# Mutating an antibody Fv against a minor tail protein

The target is a minor tail protein, or possibly one domain of it: MSFEEVENARMIRTEHGHTPEPEFDQTWPDLVKLRWSAALIRDQTGLSVTVHEANYSIGGVQQTGCYSVHLRYGATSSASGPHSYDSAWTYLNGIRAGAQAVQNQ

The starting Fv, numbered sequentially along each chain: VH: EVQLVQSGAEVKKPGESLKISCKGSGYGSRYYVWGWVRQMPGKGLEWMGMIYSHNGETYYSEKFKVQVTISADKSISTAYLQWSSLKASDTAMYYCARNSVLLELILAYWGQGTLVTVSS VL: DIVMTQTPLSLSVTPGQPASISCRSSQSVVEGQYVNYLHWYLQKPGQSPQLLIYEASKRVSGVPDRFSGSGSGTDFTLKISRVEAEDVGVYYCMQDLQVRQTFGQGTKVEIK

A model of the two together, with the target as the first chain:
């Protein structure tokens, strides 16, 4: 199921009242999985974190499957990357865990 | 099908209050960002502000920050734009817009608009 | 605020001919070398705005491939390779690098 199909299914359910969020799906494209995680982090922490493709070239050879993780702070922003999928995933989880530790202080 | 449905057209007098709404068919949702955009008759689009529905944080264009209040009720997937005292210069079309999670925070879905007419 | 400047403000095109719209920002809308926080919207006559292109060059699902976006930093271009009657309307660029977003003035595209 594409991410767009997942979003459409959510829209239908919400029209009829409260619905649970769909379960994370390992078969989603990698960018969709990372953006799902970012959305949950925004919900859980309030941090404006987003994920983007960060492909680049070395010696004319395109490097794909690379991601940047961005945080926005009012009028400024910062970025971390390029990340592999696994590195981006780990980085996002670190953001979530760090933010939750501060909230629990 | 994603739809943002705005409240109906309004005819008001200067000094009156007004609250218009934008209801989304979607999650009762902690993921959404709602934006409001003004279009004066025959003019271009002006970003007014937005609200992060998950925590209620609001951000305003400098031009609008003392003119309007943006709020949301995430339990019914609804955003609001409110004036405490309308002016004739508030006569315009007002659009709400919302993100799609696939596009992160980019305002991808738009309501049909609410025409507000303020005249003596 | 970041000022977005579009040129031309009006464009009259023979059907089947190309169109090109320029957008310039008063400061860079790139973050981390990779992401242009620059988007293009179309408002057809009597309709709400619709997102066409996001992150400078990416087409929204369902947008025809005759629409293409390019550019980086401060200078961006939207091209329509062959203008059709349904492409009539006002095109806006918009930046969301900052929380306070801004639109360009709009470019009205008409069929001559």
């Amino acid at each position: 199921m594409s991410f767009e199909e997942v979003e459409n299914a959510r829209m239908i359910r919400t029209e009829h009242g409260h619905t649970p969020e769909p379960e994370f799906d390992q078969t989603w494209p990698d960018l969709v999985k990372l953006r799902w995680s970012a959305a949950l982090i925004r919900d859980q922490t309030g941090l404006s974190v987003t994920v983007h493709e960060a492909n680049y070239s070395i010696g004319g050879v395109q490097q794909t499957g690379c991601y940047s993780v961005h945080l926005r702070y009012g009028a400024t922003s910062s970025a971390s990357g390029p990340h592999s999928y696994d590195s981006a995933w780990t980085y996002l989880n670190g953001i979530r865990a760090g933010a939750q530790a501060v909230q629990n202080q | 099908e994603v739809q943002l449905v705005q409240s109906g057209a309004e005819v008001k007098k200067p000094g009156e209050s007004l609250k218009i709404s934008c209801k989304g068919s979607g999650y009762g949702s902690r993921y959404y960002v709602w934006g409001w955009v003004r279009q004066m008759p025959g003019k271009g689009l002006e970003w007014m502000g937005m609200i992060y529905s998950h925590n209620g944080e609001t951000y305003y264009s400098e031009k609008f920050k003392v003119q309007v209040t943006i709020s949301a009720d995430k339990s019914i997937s609804t955003a609001y734009l409110q004036w405490s005292s309308l002016k004739a210069s508030d006569t315009a079309m007002y659009y709400c817009a919302r993100n799609s999670v696939l596009l992160e925070l980019i305002l991808a879905y738009w309501g049909q608009g609410t025409l507000v007419t303020v005249s003596s | 605020d970041i000022v977005m400047t579009q040129t031309p403000l009006s464009l009259s095109v023979t059907p089947g001919q190309p169109a090109s719209i320029s957008c310039r920002s008063s400061q860079s809308v790139v973050e981390g070398q990779y992401v242009n926080y620059l988007h293009w919207y179309l408002q057809k006559p009597g309709q709400s705005p619709q997102l066409l292109i996001y992150e400078a060059s990416k087409r929204v699902s369902g947008v025809p491939d005759r629409f293409s976006g390019s550019g980086s930093g401060t200078d961006f271009t939207l091209k329509i390779s062959r203008v059709e009657a349904e492409d009539v309307g006002v095109y806006y660029c918009m930046q969301d690098l900052q929380v306070r977003q801004t639109f360009g003035q709009g470019t009205k595209v008409e069929i001559k």

All structures and binding effects described here are computed, not measured.

1. VH R30N in CDR-H1 and VL Y37W in CDR-L1 together leave predicted binding about the same. VH Arg30 forms a salt bridge with target Asp43, which the shorter, neutral asparagine only grazes. The tryptophan keeps the tyrosine's contacts with target His52 and Arg72 but loses its hydrogen bond to His70. The starting Fv remains the current lead.

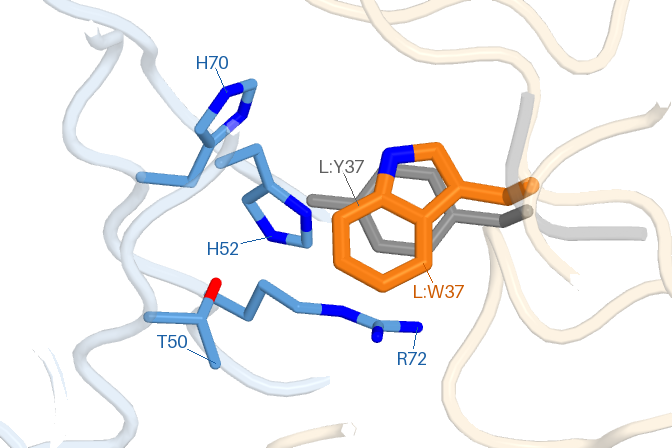
VL Y37W is shown with target Thr50, His52, His70 and Arg72, with the old side chain gray, the new one orange and the target blue. Each close-up shows one of several predicted models, with close polar atoms joined by dashes; the text follows the consensus of the predictions, so the two can differ.

2. Pairing VH R30N with VH V101F in CDR-H3 gives a better predicted binder. The valine offers only a backbone hydrogen bond to target Glu7. Phenylalanine keeps it, adds another to target Arg42, and rests against Glu7, Arg10, Trp36 and Ala39 on the target's helices. VH Asn30 now bonds to target Asp43 through its backbone. The ring plausibly fills space that valine leaves empty, although neither mutation is tested alone. Both pass into the current lead.

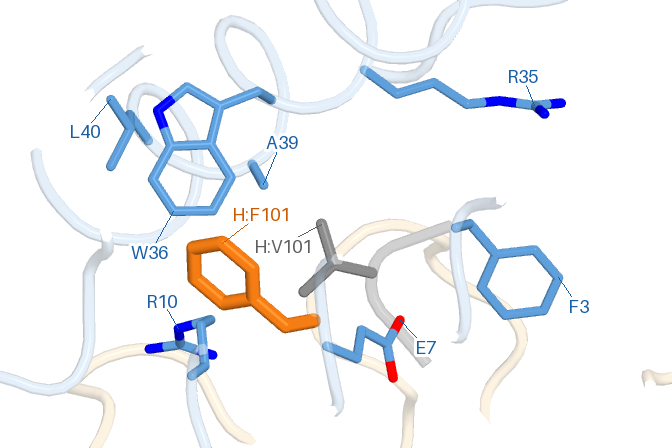
VH V101F is shown with target Glu7, Arg10, Trp36 and Ala39.

3. With VH H54G in CDR-H2 and VL Y37W, the mutant is a poorer predicted binder and is set aside. VH His54 touches target Gly46 and hydrogen-bonds to its backbone. Glycine does neither, and VH Ser29 and Asn30 also lose their bonds to target Asp43. These losses seem to outweigh the tryptophan's broader contact with target His52, His70 and Arg72.

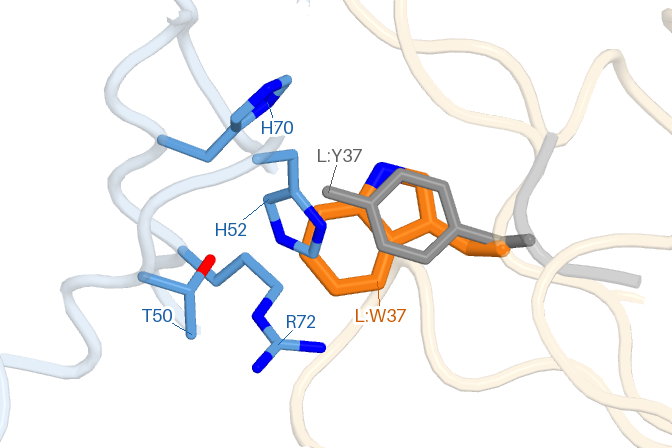
VL Y37W appears beside target Thr50, His52, His70 and Arg72.

4. VH Y31F in CDR-H1 plus the reversion VH F101V makes a far poorer predicted binder. In the current lead, VH Tyr31 lies against target Arg42 and Gly46, while VH Phe101 sits against the helices. The mutant cannot be placed reliably on the target, so its contacts offer no explanation.

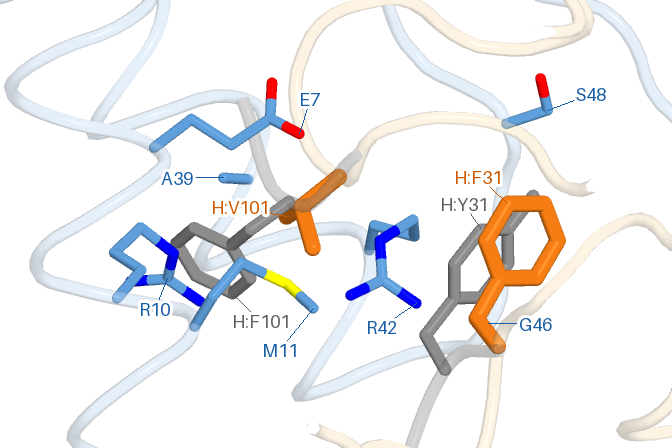
VH F101V and Y31F are drawn with target Glu7, Arg10, Ala39, Arg42 and Gly46.

5. Combining VH Y27L in CDR-H1 with VL G32L in CDR-L1 yields a comparable predicted binder. VH Leu27 gives up the tyrosine's contact with target Thr14, whereas VL Leu32 reaches target His70 and Ala79, where glycine makes little contact. Gain and loss may cancel, and the current lead is unchanged.

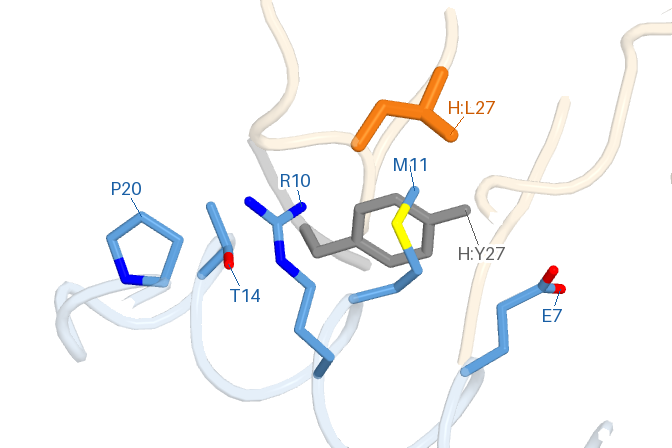
VH Y27L is shown with target Arg10, Met11, Thr14 and Pro20.

6. The mutant carrying VH H54F and, in CDR-L3, VL D96T is a better predicted binder. Phenylalanine trades the histidine's hydrogen bond for wider contact across target Gln44, Thr45 and Gly46, where a helix runs into a loop. VL Thr96 loses the aspartate's backbone bond to target Arg72. Covering the helix end may matter more than these bonds, though removing the aspartate could also contribute. The current lead takes both mutations.

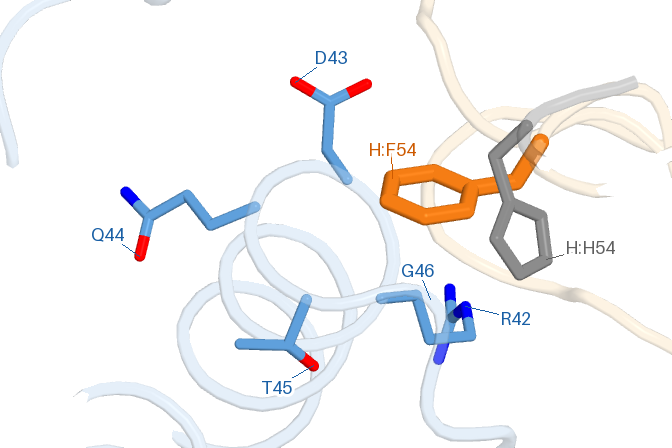
VH H54F appears with target Asp43, Gln44, Thr45 and Gly46.

7. VH N30K together with VH F101V produces a far poorer predicted binder. Lysine forms a salt bridge with target Asp43 in place of the asparagine's hydrogen bonds. Valine loses the ring's contacts with target Arg10, Trp36, Ala39 and Leu40, along with the backbone bond to Arg42. The new charge pair apparently cannot make up for this.

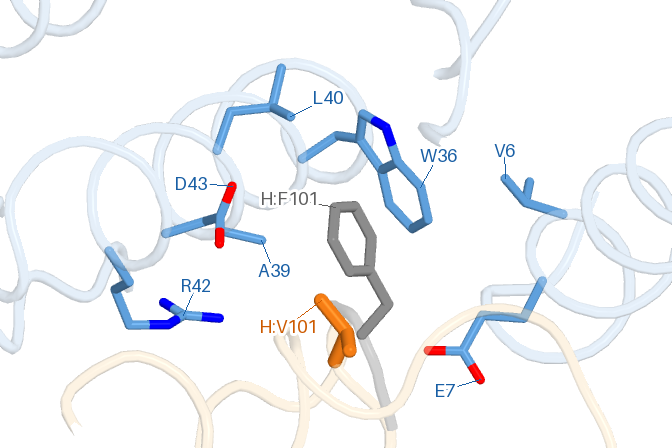
VH F101V is drawn with target Glu7, Trp36, Ala39, Leu40 and Arg42.

8. Mutations VH F54G and VH F101V also give a far poorer predicted binder. Glycine makes a backbone bond to target Asp43 but leaves Gln44, Thr45 and Gly46 uncovered, and valine retains contact only with target Trp36. Removing both rings probably costs too much closely fitted surface.

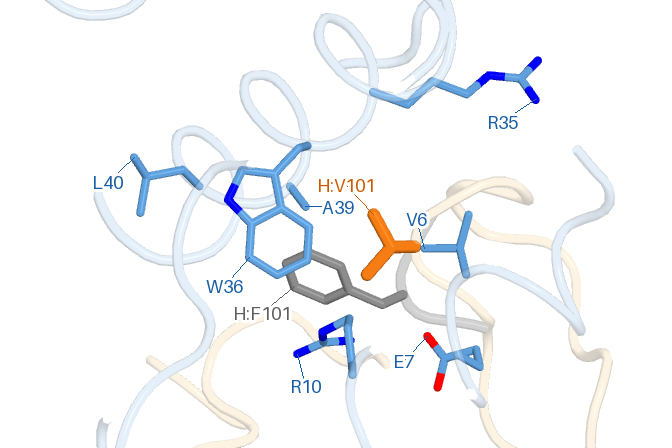
VH F101V is shown among target Glu7, Arg10, Trp36, Ala39 and Leu40.

9. When VH N30T accompanies VH F101V, the result is a much poorer predicted binder. The mutations replace the asparagine that bonds to target Asp43 and the ring that meets target Trp36 and Ala39. No dependable binding arrangement emerges, so what threonine and valine do instead is unknown.

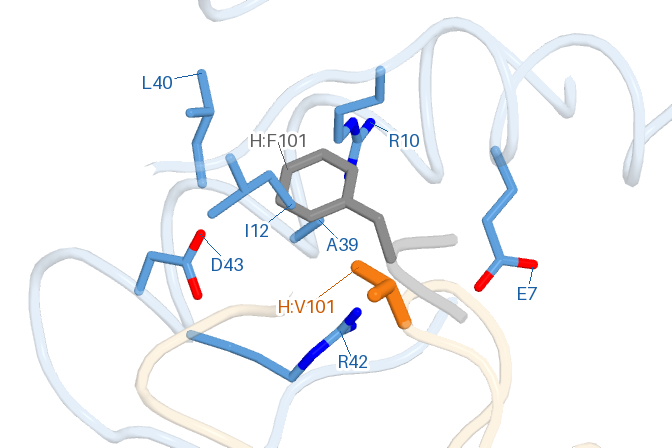
VH F101V appears with target Arg10, Ala39, Leu40, Arg42 and Asp43.

10. VH S53T in CDR-H2, joined by VL Y37W, makes a better predicted binder. Neither serine nor threonine at VH 53 holds a lasting contact with the target. At VL 37, tryptophan gives up a hydrogen bond to target His52 but spans both His52 and Arg72, and VL Thr96 gains a backbone bond to that arginine. A broad indole suits such flat side chains, yet earlier mutants with VL Y37W show no gain, so the accompanying mutations probably matter. This mutant becomes the current lead.

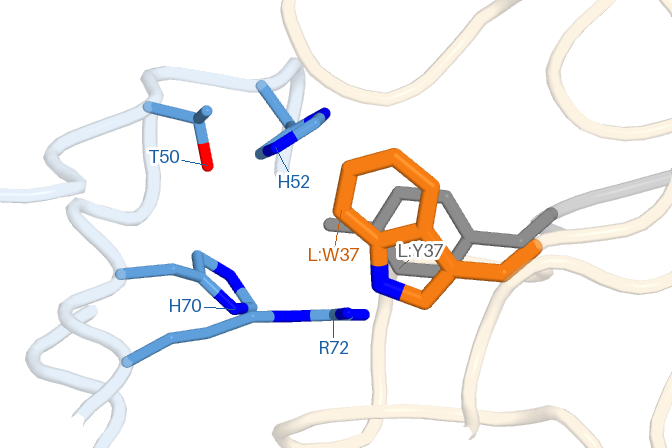
VL Y37W is drawn with target Thr50, His52, His70 and Arg72.

11. Introducing VH Y31R with VL E55Y in CDR-L2 gives a poorer predicted binder. Arginine pairs with target Asp43 but abandons the tyrosine's contacts with Arg42 and Gly46, and VH Asn30 loses its bonds to that aspartate. VL Tyr55 merely leans on target His52, whereas glutamate hydrogen-bonds to it and forms a salt bridge with target Arg35. Either disruption could account for the decline.

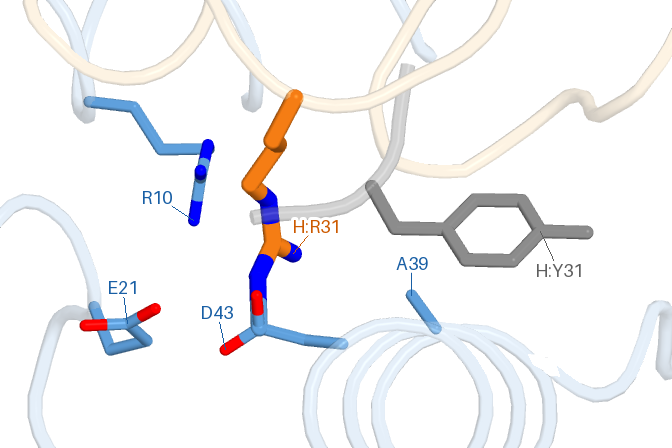
VH Y31R is shown with target Arg10, Glu21, Ala39 and Asp43, with the old binder overlaid on the new pose.

12. VH Y31I combined with VH F101V is a far poorer predicted binder. Smaller, branched side chains replace the rings that meet target Arg42 and Gly46 and the patch around target Trp36. The modelled complex is too uncertain to reveal any new contacts.

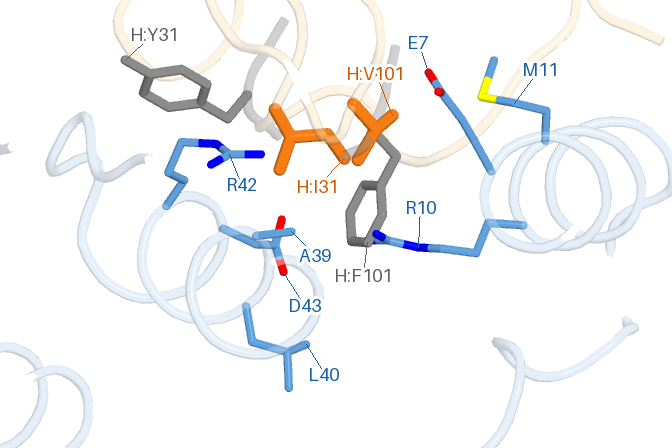
VH F101V and Y31I appear with target Glu7, Arg10, Ala39, Arg42 and Asp43.

13. Within CDR-H3, VH F101S and VH L105R yield a poorer predicted binder. Serine keeps the backbone bonds and adds hydrogen bonds to target Glu7 and Arg10, but loses contact with Trp36 and Ala39. VH Arg105 touches target Arg72 as leucine does, now bringing like charges together. Lost nonpolar contact and repulsion are both plausible causes.

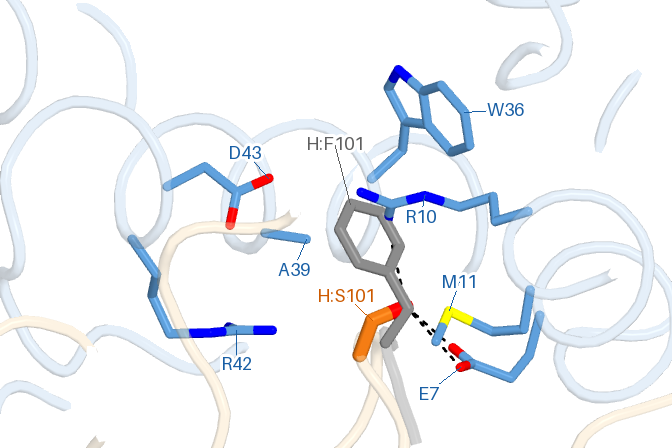
VH F101S is drawn with target Glu7, Arg10, Trp36, Ala39 and Arg42.

14. VH F101L with the same VH L105R is likewise a poorer predicted binder. VH Leu101 preserves the backbone bonds and meets target Glu7 and Arg10, but not Trp36 or Ala39. This suggests that hydrophobicity alone cannot replace the ring, although VH Arg105 again sits near target Arg72 and may be responsible.

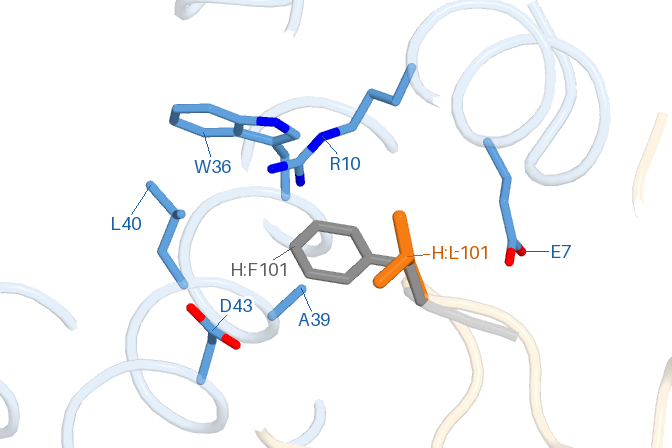
VH F101L is shown with target Glu7, Arg10, Trp36 and Ala39.

15. The pair VH F54K and VH F101V makes a far poorer predicted binder. Lysine touches target Asp43 and Gly46 but loses Gln44 and Thr45. Valine keeps the backbone bonds to target Glu7 and Arg42 without reaching Arg10, Trp36 or Ala39. Those bonds therefore seem insufficient once the rings are gone.

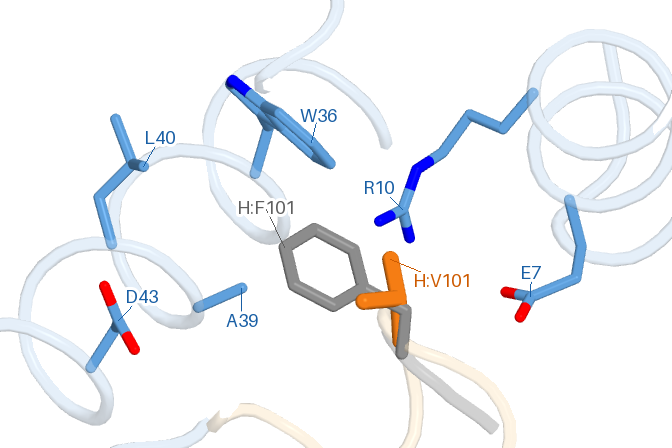
VH F101V appears among target Glu7, Arg10, Trp36 and Ala39.

16. With VH Y32Q in CDR-H1 and VL G32D, the Fv is a poorer predicted binder. VH Tyr32 only brushes target Glu7 and Arg10, and glutamine makes no lasting contact. VL Asp32 meets target Ala79 more fully than glycine does. These small changes do not clearly explain the result.

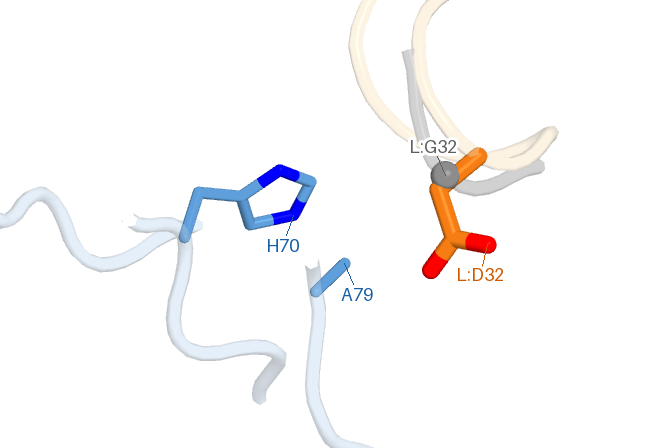
VL G32D is drawn with target His70 and Ala79.

17. VH F54D alongside VL V35A in CDR-L1 results in a poorer predicted binder. Aspartate scarcely reaches target Gly46, leaving the helix end that phenylalanine covers. Alanine keeps the valine's contact with target His52 but not His70. Both side chains shrink, and the lost contact probably loosens the fit.

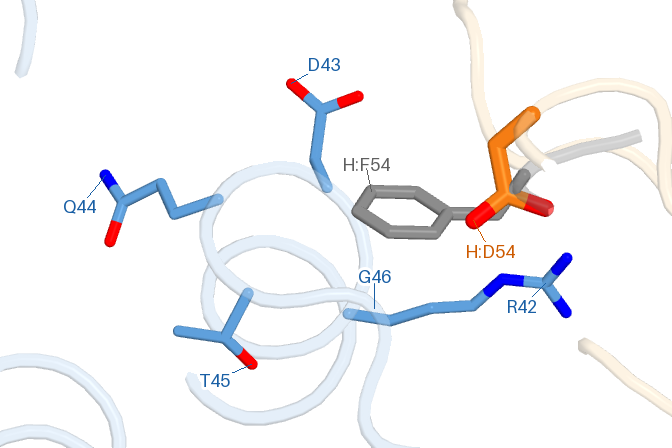
VH F54D is shown with target Asp43, Gln44, Thr45 and Gly46.

18. VL V60Y in CDR-L2 and the reversion VL T96D give a far poorer predicted binder. Tyrosine exchanges the valine's contact with target Phe3 for contact and a hydrogen bond with Glu4. VH Ser100 and Ala108 also lose touch with target Phe3. VL Asp96 keeps the backbone bond to target Arg72 and adds one to Tyr73. Uncovering the hydrophobic target Phe3 may outweigh the new bonds, though the aspartate's role is not isolated.

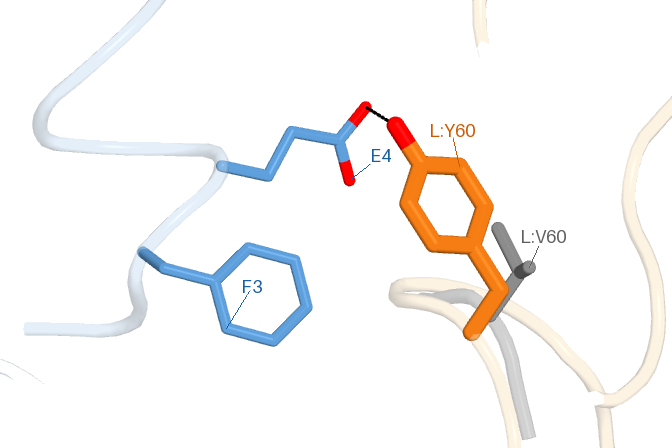
VL V60Y appears with target Phe3 and Glu4.

The best design overall is mutant 10, which carries VH R30N, S53T, H54F and V101F with VL Y37W and D96T. It is a far better predicted binder than the starting Fv, and its interface is modelled with moderate confidence.

Its sequence is: VH: EVQLVQSGAEVKKPGESLKISCKGSGYGSNYYVWGWVRQMPGKGLEWMGMIYTFNGETYYSEKFKVQVTISADKSISTAYLQWSSLKASDTAMYYCARNSFLLELILAYWGQGTLVTVSS VL: DIVMTQTPLSLSVTPGQPASISCRSSQSVVEGQYVNWLHWYLQKPGQSPQLLIYEASKRVSGVPDRFSGSGSGTDFTLKISRVEAEDVGVYYCMQTLQVRQTFGQGTKVEIK

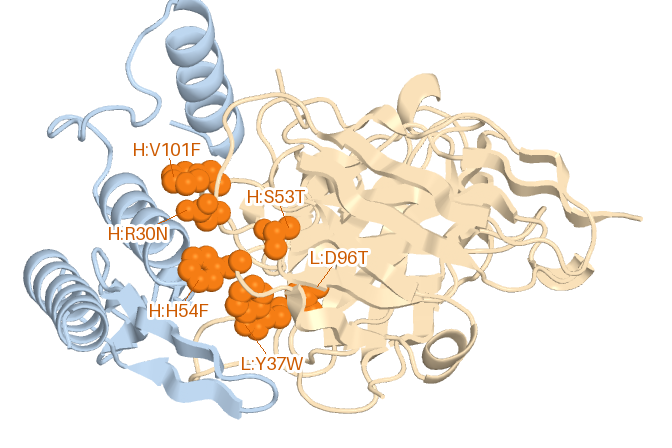
The whole final complex is shown with the target pale blue, the binder pale orange and the side chains that differ from the start as orange spheres.

Because the mutations come in pairs, the preferences at single positions are inferences. The predictions most consistently favor phenylalanine at VH 101, with its ring against target Arg10, Trp36 and Ala39 and its backbone bonded to target Glu7 and Arg42. Every mutant that restores valine is a far poorer predicted binder, whatever its partner mutation. Around the nearby helix end, the predictions favor phenylalanine at VH 54, tyrosine at VH 31 and a hydrogen-bonding asparagine at VH 30.

On the target's strands, the favored design sets VL Val35 and Trp37 against the patch formed by target His52, His70 and Arg72, though the tryptophan's value seems to depend on context. Acidic VL Glu31 and Glu55 complement target Arg72 and Arg35, respectively. Nonpolar VL Val60 joins VH Leu102 and Leu103 around target Phe3.

The predictions argue against small or charged replacements for the rings at VH 31, 54 and 101, a positive charge at VH 105 beside target Arg72, and changes that uncover target Phe3. On this target, they favor keeping close aromatic and nonpolar contact over trading it for an extra hydrogen bond or salt bridge.